Designing a minibinder against a bacterial VapC toxin

A tyrosine on a helix of the target, a type II toxin-antitoxin system VapC family toxin, sits among small hydrophobic side chains and flanking acidic ones. A 91-residue minibinder is modelled against this site. All structures and binding effects here come from computation, not experiment.

Target: MAVYVADTHALVWYLAGSPLLGEAARRAFDEAVSGESRVIVAVISLAELVMMVEKGRSEVEIAAVMATLRAAPGFEIRPLTPEVALSIQSLIALRDIHDRLIVAEAIANNATLVTRDQSITSSGLVPIIW

Starting binder: NDDSSEGRAKRRERGLKIALRLQRRFARIRIKRAKKNGDEEAAQRLKDMIKAIEKALKNYNEKEAERVVQQAIDLFAELKASGAIVPKPKQ

Here is the predicted structure of the unmutated complex.
């Protein structure tokens, strides 16, 4: 069973039905909706979602999103552990703390990262889909 | 970003329509799972849910949209618990 970590923009674009989401990314999320894959949503991505909505950059309804994700068989909301947090020490190629944390989660779970981010993709640190 | 009561209502409407469309997309995927599991009753309930969602999108009302979103989430939770929308274990 495939395991994915969603970056924040990938998650938001999936939830909103945005055409900006890559085709392989959309298939990965759809598989999780049917229970055929796992998509890990790191807590940092939820915090970023809250900030995006507050700033008017997304119009998703947070309460409905949370209830929907909790009822989905293939989605898992993952708290940040001290182990994952400290593992970002080795990720010096990435300057952004959010990028480090999402990549660290993907490494810890032997997961493919769903992202279009160029700095993450060019780093070669984890498998990517888009 | 319009902070007037009219602007807030329009943003609320757009957000609830996003939520309705999300439930519809999930229902469509889960019809396929329910049919794979041989649960035609669950598949029909999901089809009926899609009809309710489409009505709520066409004739938007805030309280009705909220109710229909919640109805969809409740249906999904029930069908998950019964196994209708969960892959059967492989043997």
């Amino acid at each position: 069973m495939a395991v994915y970590v969603a970056d924040t923009h990938a998650l938001v674009w999936y939830l909103a039905g945005s055409p900006l989401l890559g085709e392989a990314a959309r298939r990965a999320f759809d598989e999780a909706v049917s229970g055929e894959s796992r998509v890990i949503v790191a807590v940092i991505s939820l915090a970023e979602l809250v900030m995006m909505v507050e700033k008017g950059r997304s119009e998703v309804e947070i309460a409905a999103v949370m209830a929907t994700l909790r009822a989905a068989p293939g989605f898992e909301i993952r708290p940040l552990t001290p182990e994952v947090a400290l593992s970002i020490q080795s990720l010096i190629a990435l300057r952004d703390i959010h990028d480090r944390l999402i990549v660290a989660e993907a490494i810890a779970n032997n997961a493919t990262l769903v992202t279009r981010d160029q700095s993450i993709t060019s780093s070669g640190l984890v498998p990517i889909i888009w | 970003n319009d902070d007037s009561s009219e602007g807030r209502a329009k943003r609320r409407e757009r957000g609830l329509k996003i939520a309705l469309r999300l439930q519809r997309r999930f229902a469509r995927i889960r019809i396929k799972r329910a049919k794979k599991n041989g649960d035609e009753e669950a598949a029909q309930r999901l089809k009926d849910m899609i009809k309710a969602i489409e009505k709520a999108l066409k004739n938007y009302n805030e309280k009705e949209a909220e109710r229909v979103v919640q109805q969809a989430i409740d249906l999904f939770a029930e069908l998950k618990a019964s196994g209708a929308i969960v892959p059967k274990p492989k043997q």

Mutations always refer to the binder. Each variant is built on, and compared with, the working design, the best so far.

1. Q: Should the combination Q23→M, R33→A and K80→E be avoided? A: Yes, predicted binding drops. M23 trades a hydrogen bond to target T68 for packing, A33 gives up a salt bridge to target E36, and E80 only grazes target P73. Binder R14 also loses its salt bridge to target E59. The lost charge pairs may contribute, but no mutation is isolated.

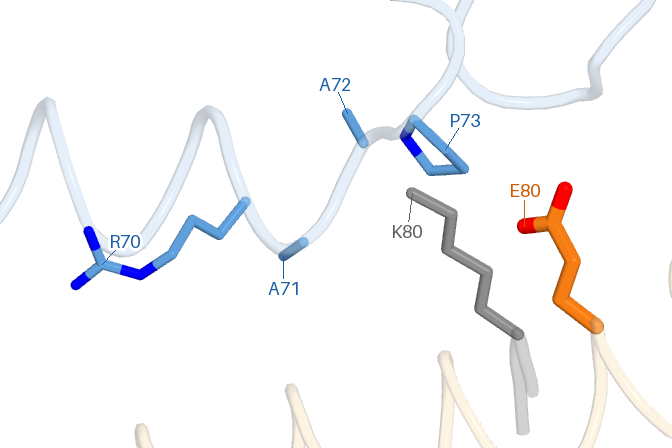
K80→E near target R70, A71, A72 and P73, with the old side chain gray, the new one orange and the target's residues blue. The close-ups each come from a single predicted structure, whose polar contacts are dashed; only those that persist from model to model count as bonds in the text.

2. Q: What is the impact of G15→K, Q23→Y and I29→M? A: Predicted binding strength decreases sharply. K15 reaches target E59 and Y23 keeps the hydrogen bond to target T68, but M29 loses target S34. Binder L22 leaves target T68, while binder R25 releases the backbone of target Y14 and nears the like-charged target R26, suggesting a disturbed first helix.

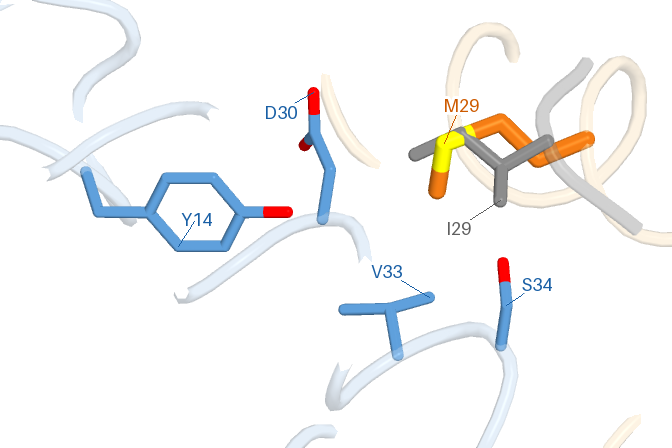
I29→M beside target Y14, D30, V33 and S34.

3. Q: Do R30→M, R33→Q and Q71→A leave binding unchanged? A: No, predicted binding goes up, and this becomes the working design. M30 gives up a hydrogen bond to the backbone of target V33 but packs against both V33 and A72, a nonpolar patch that plausibly suits methionine. Q33 drops the salt bridge to target E36, and position 71 makes no steady contact either way. Binder F26, K80 and I85 gain packing on target A72, A71 and P73, respectively. The credit belongs to the set.

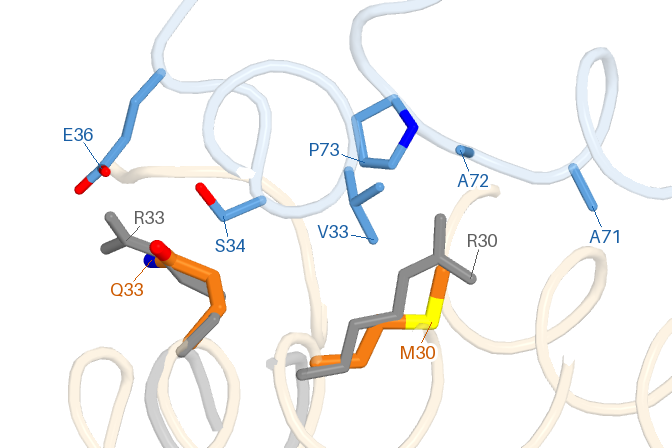
R30→M and R33→Q near target V33, S34, E36, A71, A72 and P73.

4. Q: Should I18→F be avoided? A: Not necessarily; it is predicted to be neutral, so the working design stays. In the first helix, I18 rests on target E59, whereas the larger ring also reaches L15, A16, V60 and V65. The contacts do not explain why this brings no gain.

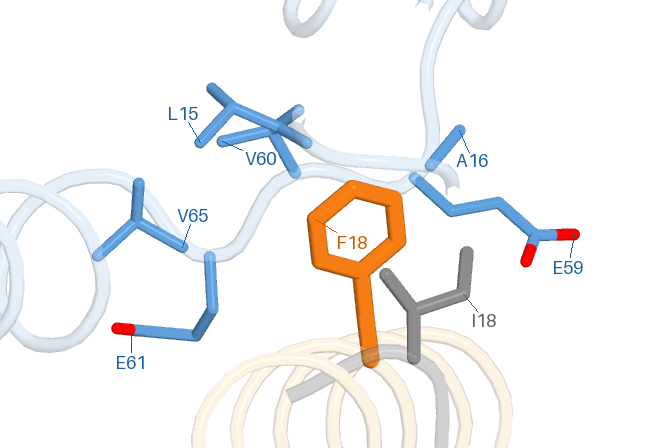
I18→F among target L15, A16, E59, V60, E61 and V65.

5. Q: How do L16→S, L22→A and M30→A affect binding? A: Modelled binding becomes much weaker. L16 was only brushing target E61, but A22 loses most of leucine's packing on target L15 and T68, and A30 no longer reaches target V33 or A72. Stripping nonpolar bulk from the first helix probably leaves gaps.

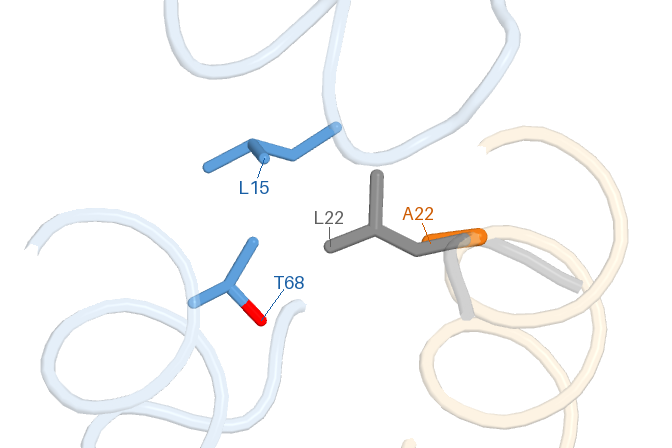
L22→A beside target L15 and T68.

6. Q: Is binding unchanged by G15→H, F26→I and P87→T? A: No, predicted binding goes far down. H15 meets target E59, and T87, in the tail loop, hydrogen-bonds to the backbone of target S34. However, I26 keeps only target V33 and T68, losing Y14 and A72. The shorter, branched side chain may be unable to span the patch.

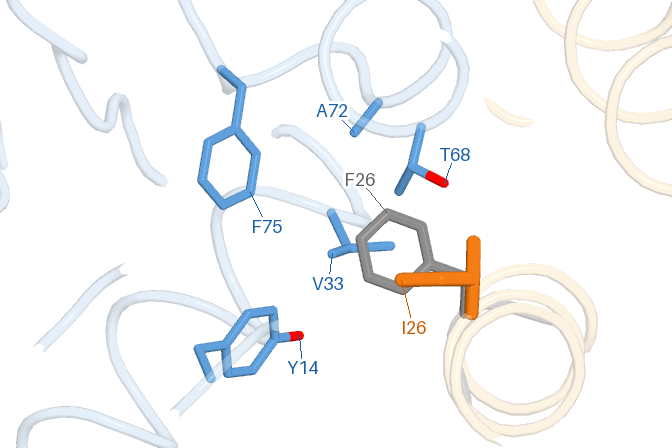
F26→I among target Y14, V33, T68, A72 and F75.

7. Q: Should R14→Q, F26→L and K80→M together be avoided? A: Yes, predicted binding drops steeply. Q14 cannot keep the salt bridge to target E59, and L26 touches only target V33. In the third helix, M80 lacks the amine with which lysine hydrogen-bonds to the backbone of target R70 and A72. Any of these losses could matter.

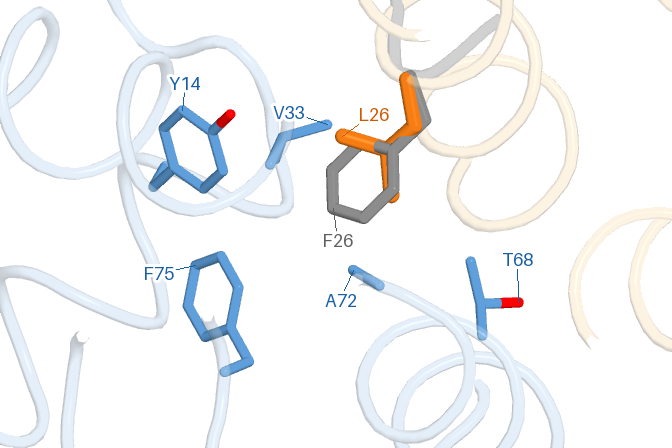
F26→L among target Y14, V33, T68, A72 and F75.

8. Q: What impact does Q23→L have? A: Predicted binding strength is essentially unaffected, and Q23 is kept. Leucine still packs against target T68 but cannot hydrogen-bond to it. That bond therefore seems dispensable when the packing remains.

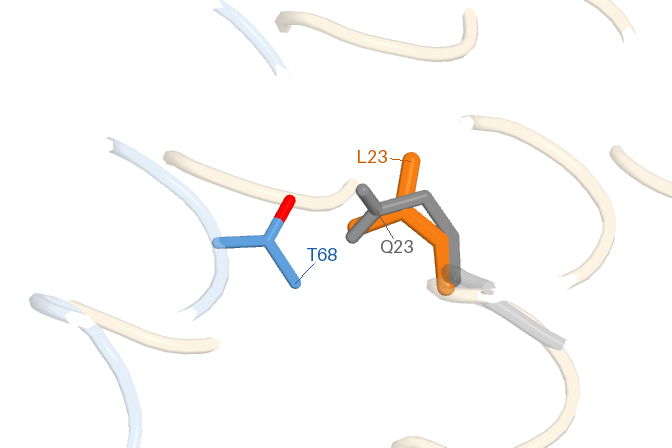
Q23→L beside target T68.

9. Q: Do R25→M, A77→E and K80→M leave binding as it is? A: No, predicted binding falls a long way, and the binder sits differently. M25 packs against target Y14, V33 and T68 in place of arginine's hydrogen bonds to the backbone of Y14 and L15. Neither E77 nor M80 holds a steady contact. The lost backbone bonds may have helped set the binder's orientation.

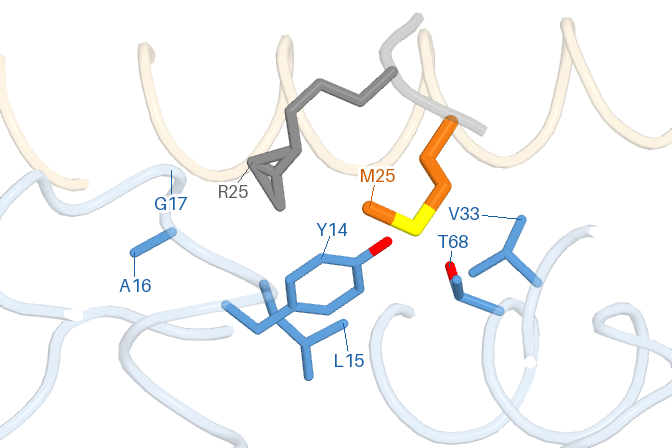
R25→M near target Y14, L15, A16, G17, V33 and T68.

10. Q: Is L22→I a mutation to avoid? A: Not necessarily; it is neutral in the model, and L22 stays. Isoleucine keeps target L15 and exchanges T68 for V65. A similarly sized hydrophobic side chain apparently fills this space about as well.

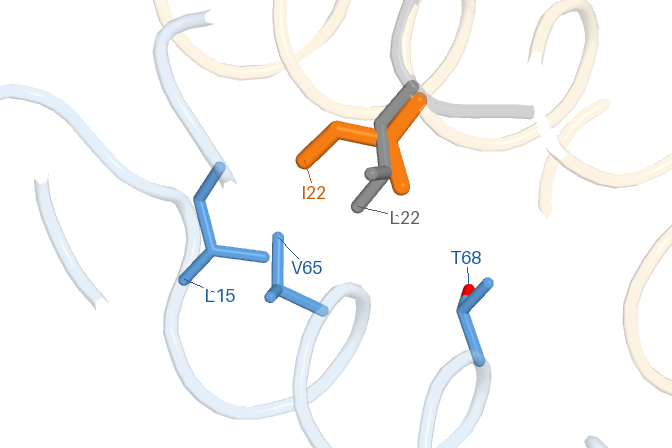
L22→I beside target L15, V65 and T68.

11. Q: What does M30→F do to binding strength? A: The prediction hardly moves, so M30 remains. The ring keeps target V33 and touches A71 instead of A72. Binder F76 gains target A71, while binder F26 and K80 lose target A72, so gains and losses may cancel.

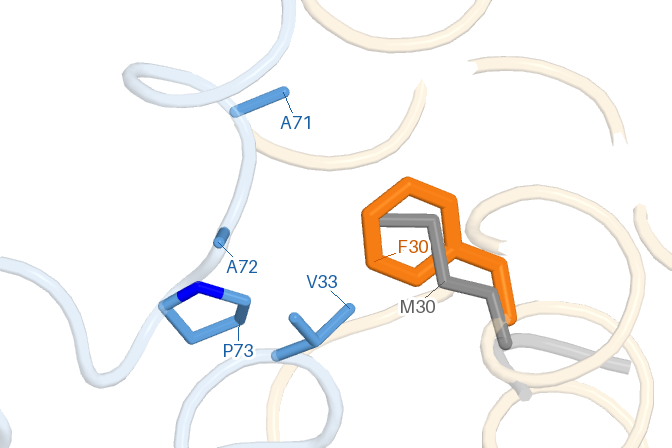
M30→F near target V33, A71, A72 and P73.

12. Q: Does binding stay the same with R14→Q, Q23→R and Q33→L? A: No, it is predicted to go down greatly. R23 adds a hydrogen bond to the backbone of target A64, and L33 packs against target S34. But Q14 forfeits the salt bridge to target E59, and binder R25, F26 and M30 lose, respectively, a hydrogen bond to target Y14 and packing on A72 and V33. The new contacts apparently cannot compensate.

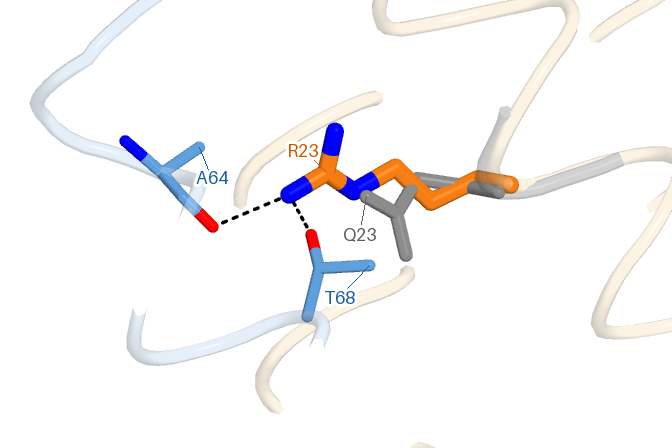
Q23→R beside target A64 and T68.

13. Q: Should R12→H be avoided? A: No, it boosts predicted binding and joins the working design. Early in the first helix, a salt bridge to target E61 becomes a hydrogen bond, and binder F76 gains packing on target A71. The compact histidine may fit better than a long, flexible arginine, though the contacts alone do not settle why.

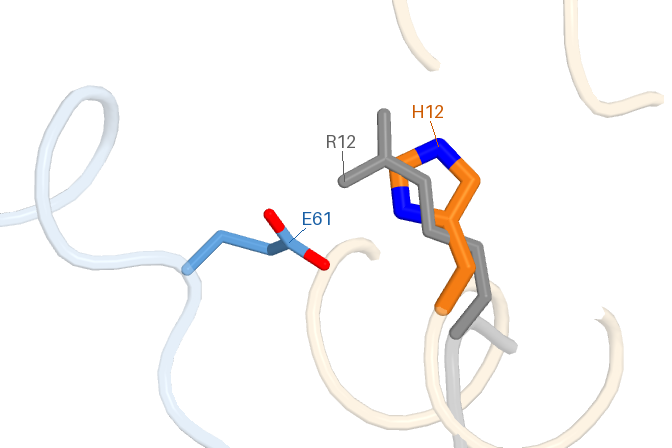
R12→H beside target E61.

14. Q: What is the effect of N1→D, L22→F and I29→Q? A: Computed binding strength decreases greatly. Position 1 stays clear of the target. F22 adds target Y14 and L69, which binder F26 loses, so the rings may compete for space. Q29 gains a hydrogen bond to the backbone of target D30 but loses packing on S34.

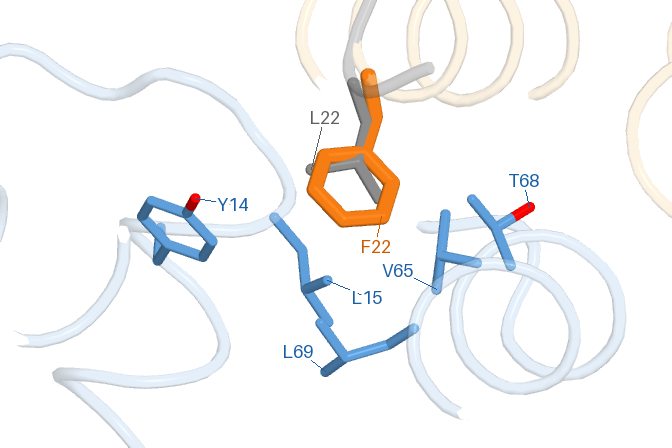
L22→F among target Y14, L15, V65, T68 and L69.

15. Q: Do F26→A, I29→H and K80→V leave binding unchanged? A: No, predicted binding plunges, and the model cannot place the binder reliably. New contacts are therefore unknown. The variant removes the ring spanning target Y14 to F75, the isoleucine on target V33 and the lysine bonded to the target backbone, probably too much at once.

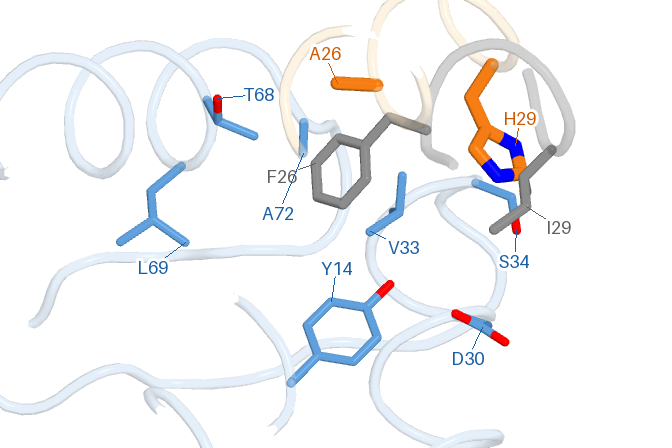
F26→A and I29→H near target Y14, D30, V33, S34, T68, L69 and A72.

16. Q: Should L16→I be avoided? A: Not necessarily; its predicted effect is neutral, and L16 is retained. Isoleucine packs against target E61, which leucine only skims, but nonpolar contact with an acidic residue seems to add little.

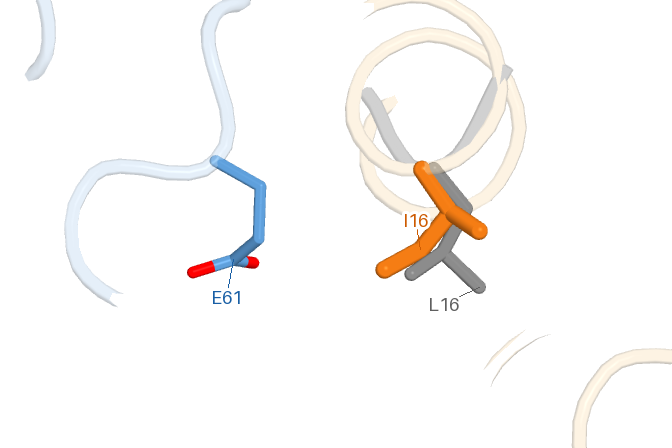
L16→I beside target E61.

The best design overall is variant 13, carrying R12→H, R30→M, R33→Q and Q71→A. It is predicted to bind far better than the start, with a confidently modelled interface.

Final binder: NDDSSEGRAKRHERGLKIALRLQRRFARIMIKQAKKNGDEEAAQRLKDMIKAIEKALKNYNEKEAERVVQAAIDLFAELKASGAIVPKPKQ

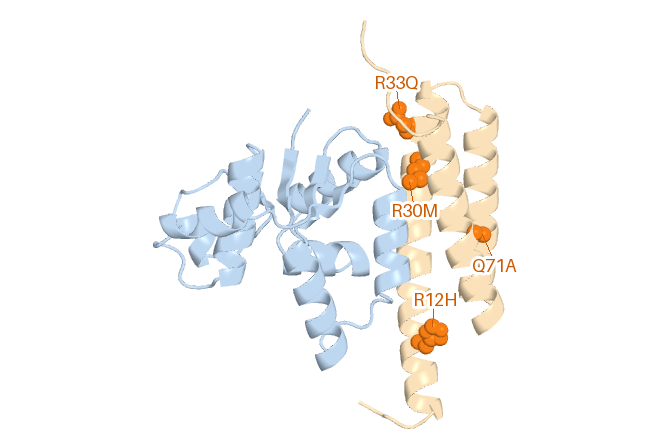
The final complex, with the target pale blue, the binder pale orange and side chains that differ from the start as orange spheres.

The predictions favor a hydrophobic center on the binder's first helix. F26 covers target Y14, V33, T68, L69, A72 and F75, supported by leucine or isoleucine at 22, isoleucine at 29, and methionine or phenylalanine at 30. Around it, they favor binder H12 and R14 facing target E61 and E59, and binder R25 and K80 donating hydrogen bonds to the target backbone. Binder position 23 accepts glutamine or leucine, while changes at 16 and 18 add contact without predicted gain.

The predictions argue against shrinking binder positions 22, 26 or 30, crowding F26 with a ring at 22, and replacing R14, R25, I29 or K80. These cautions all come from combined mutations, so each residue's share remains uncertain.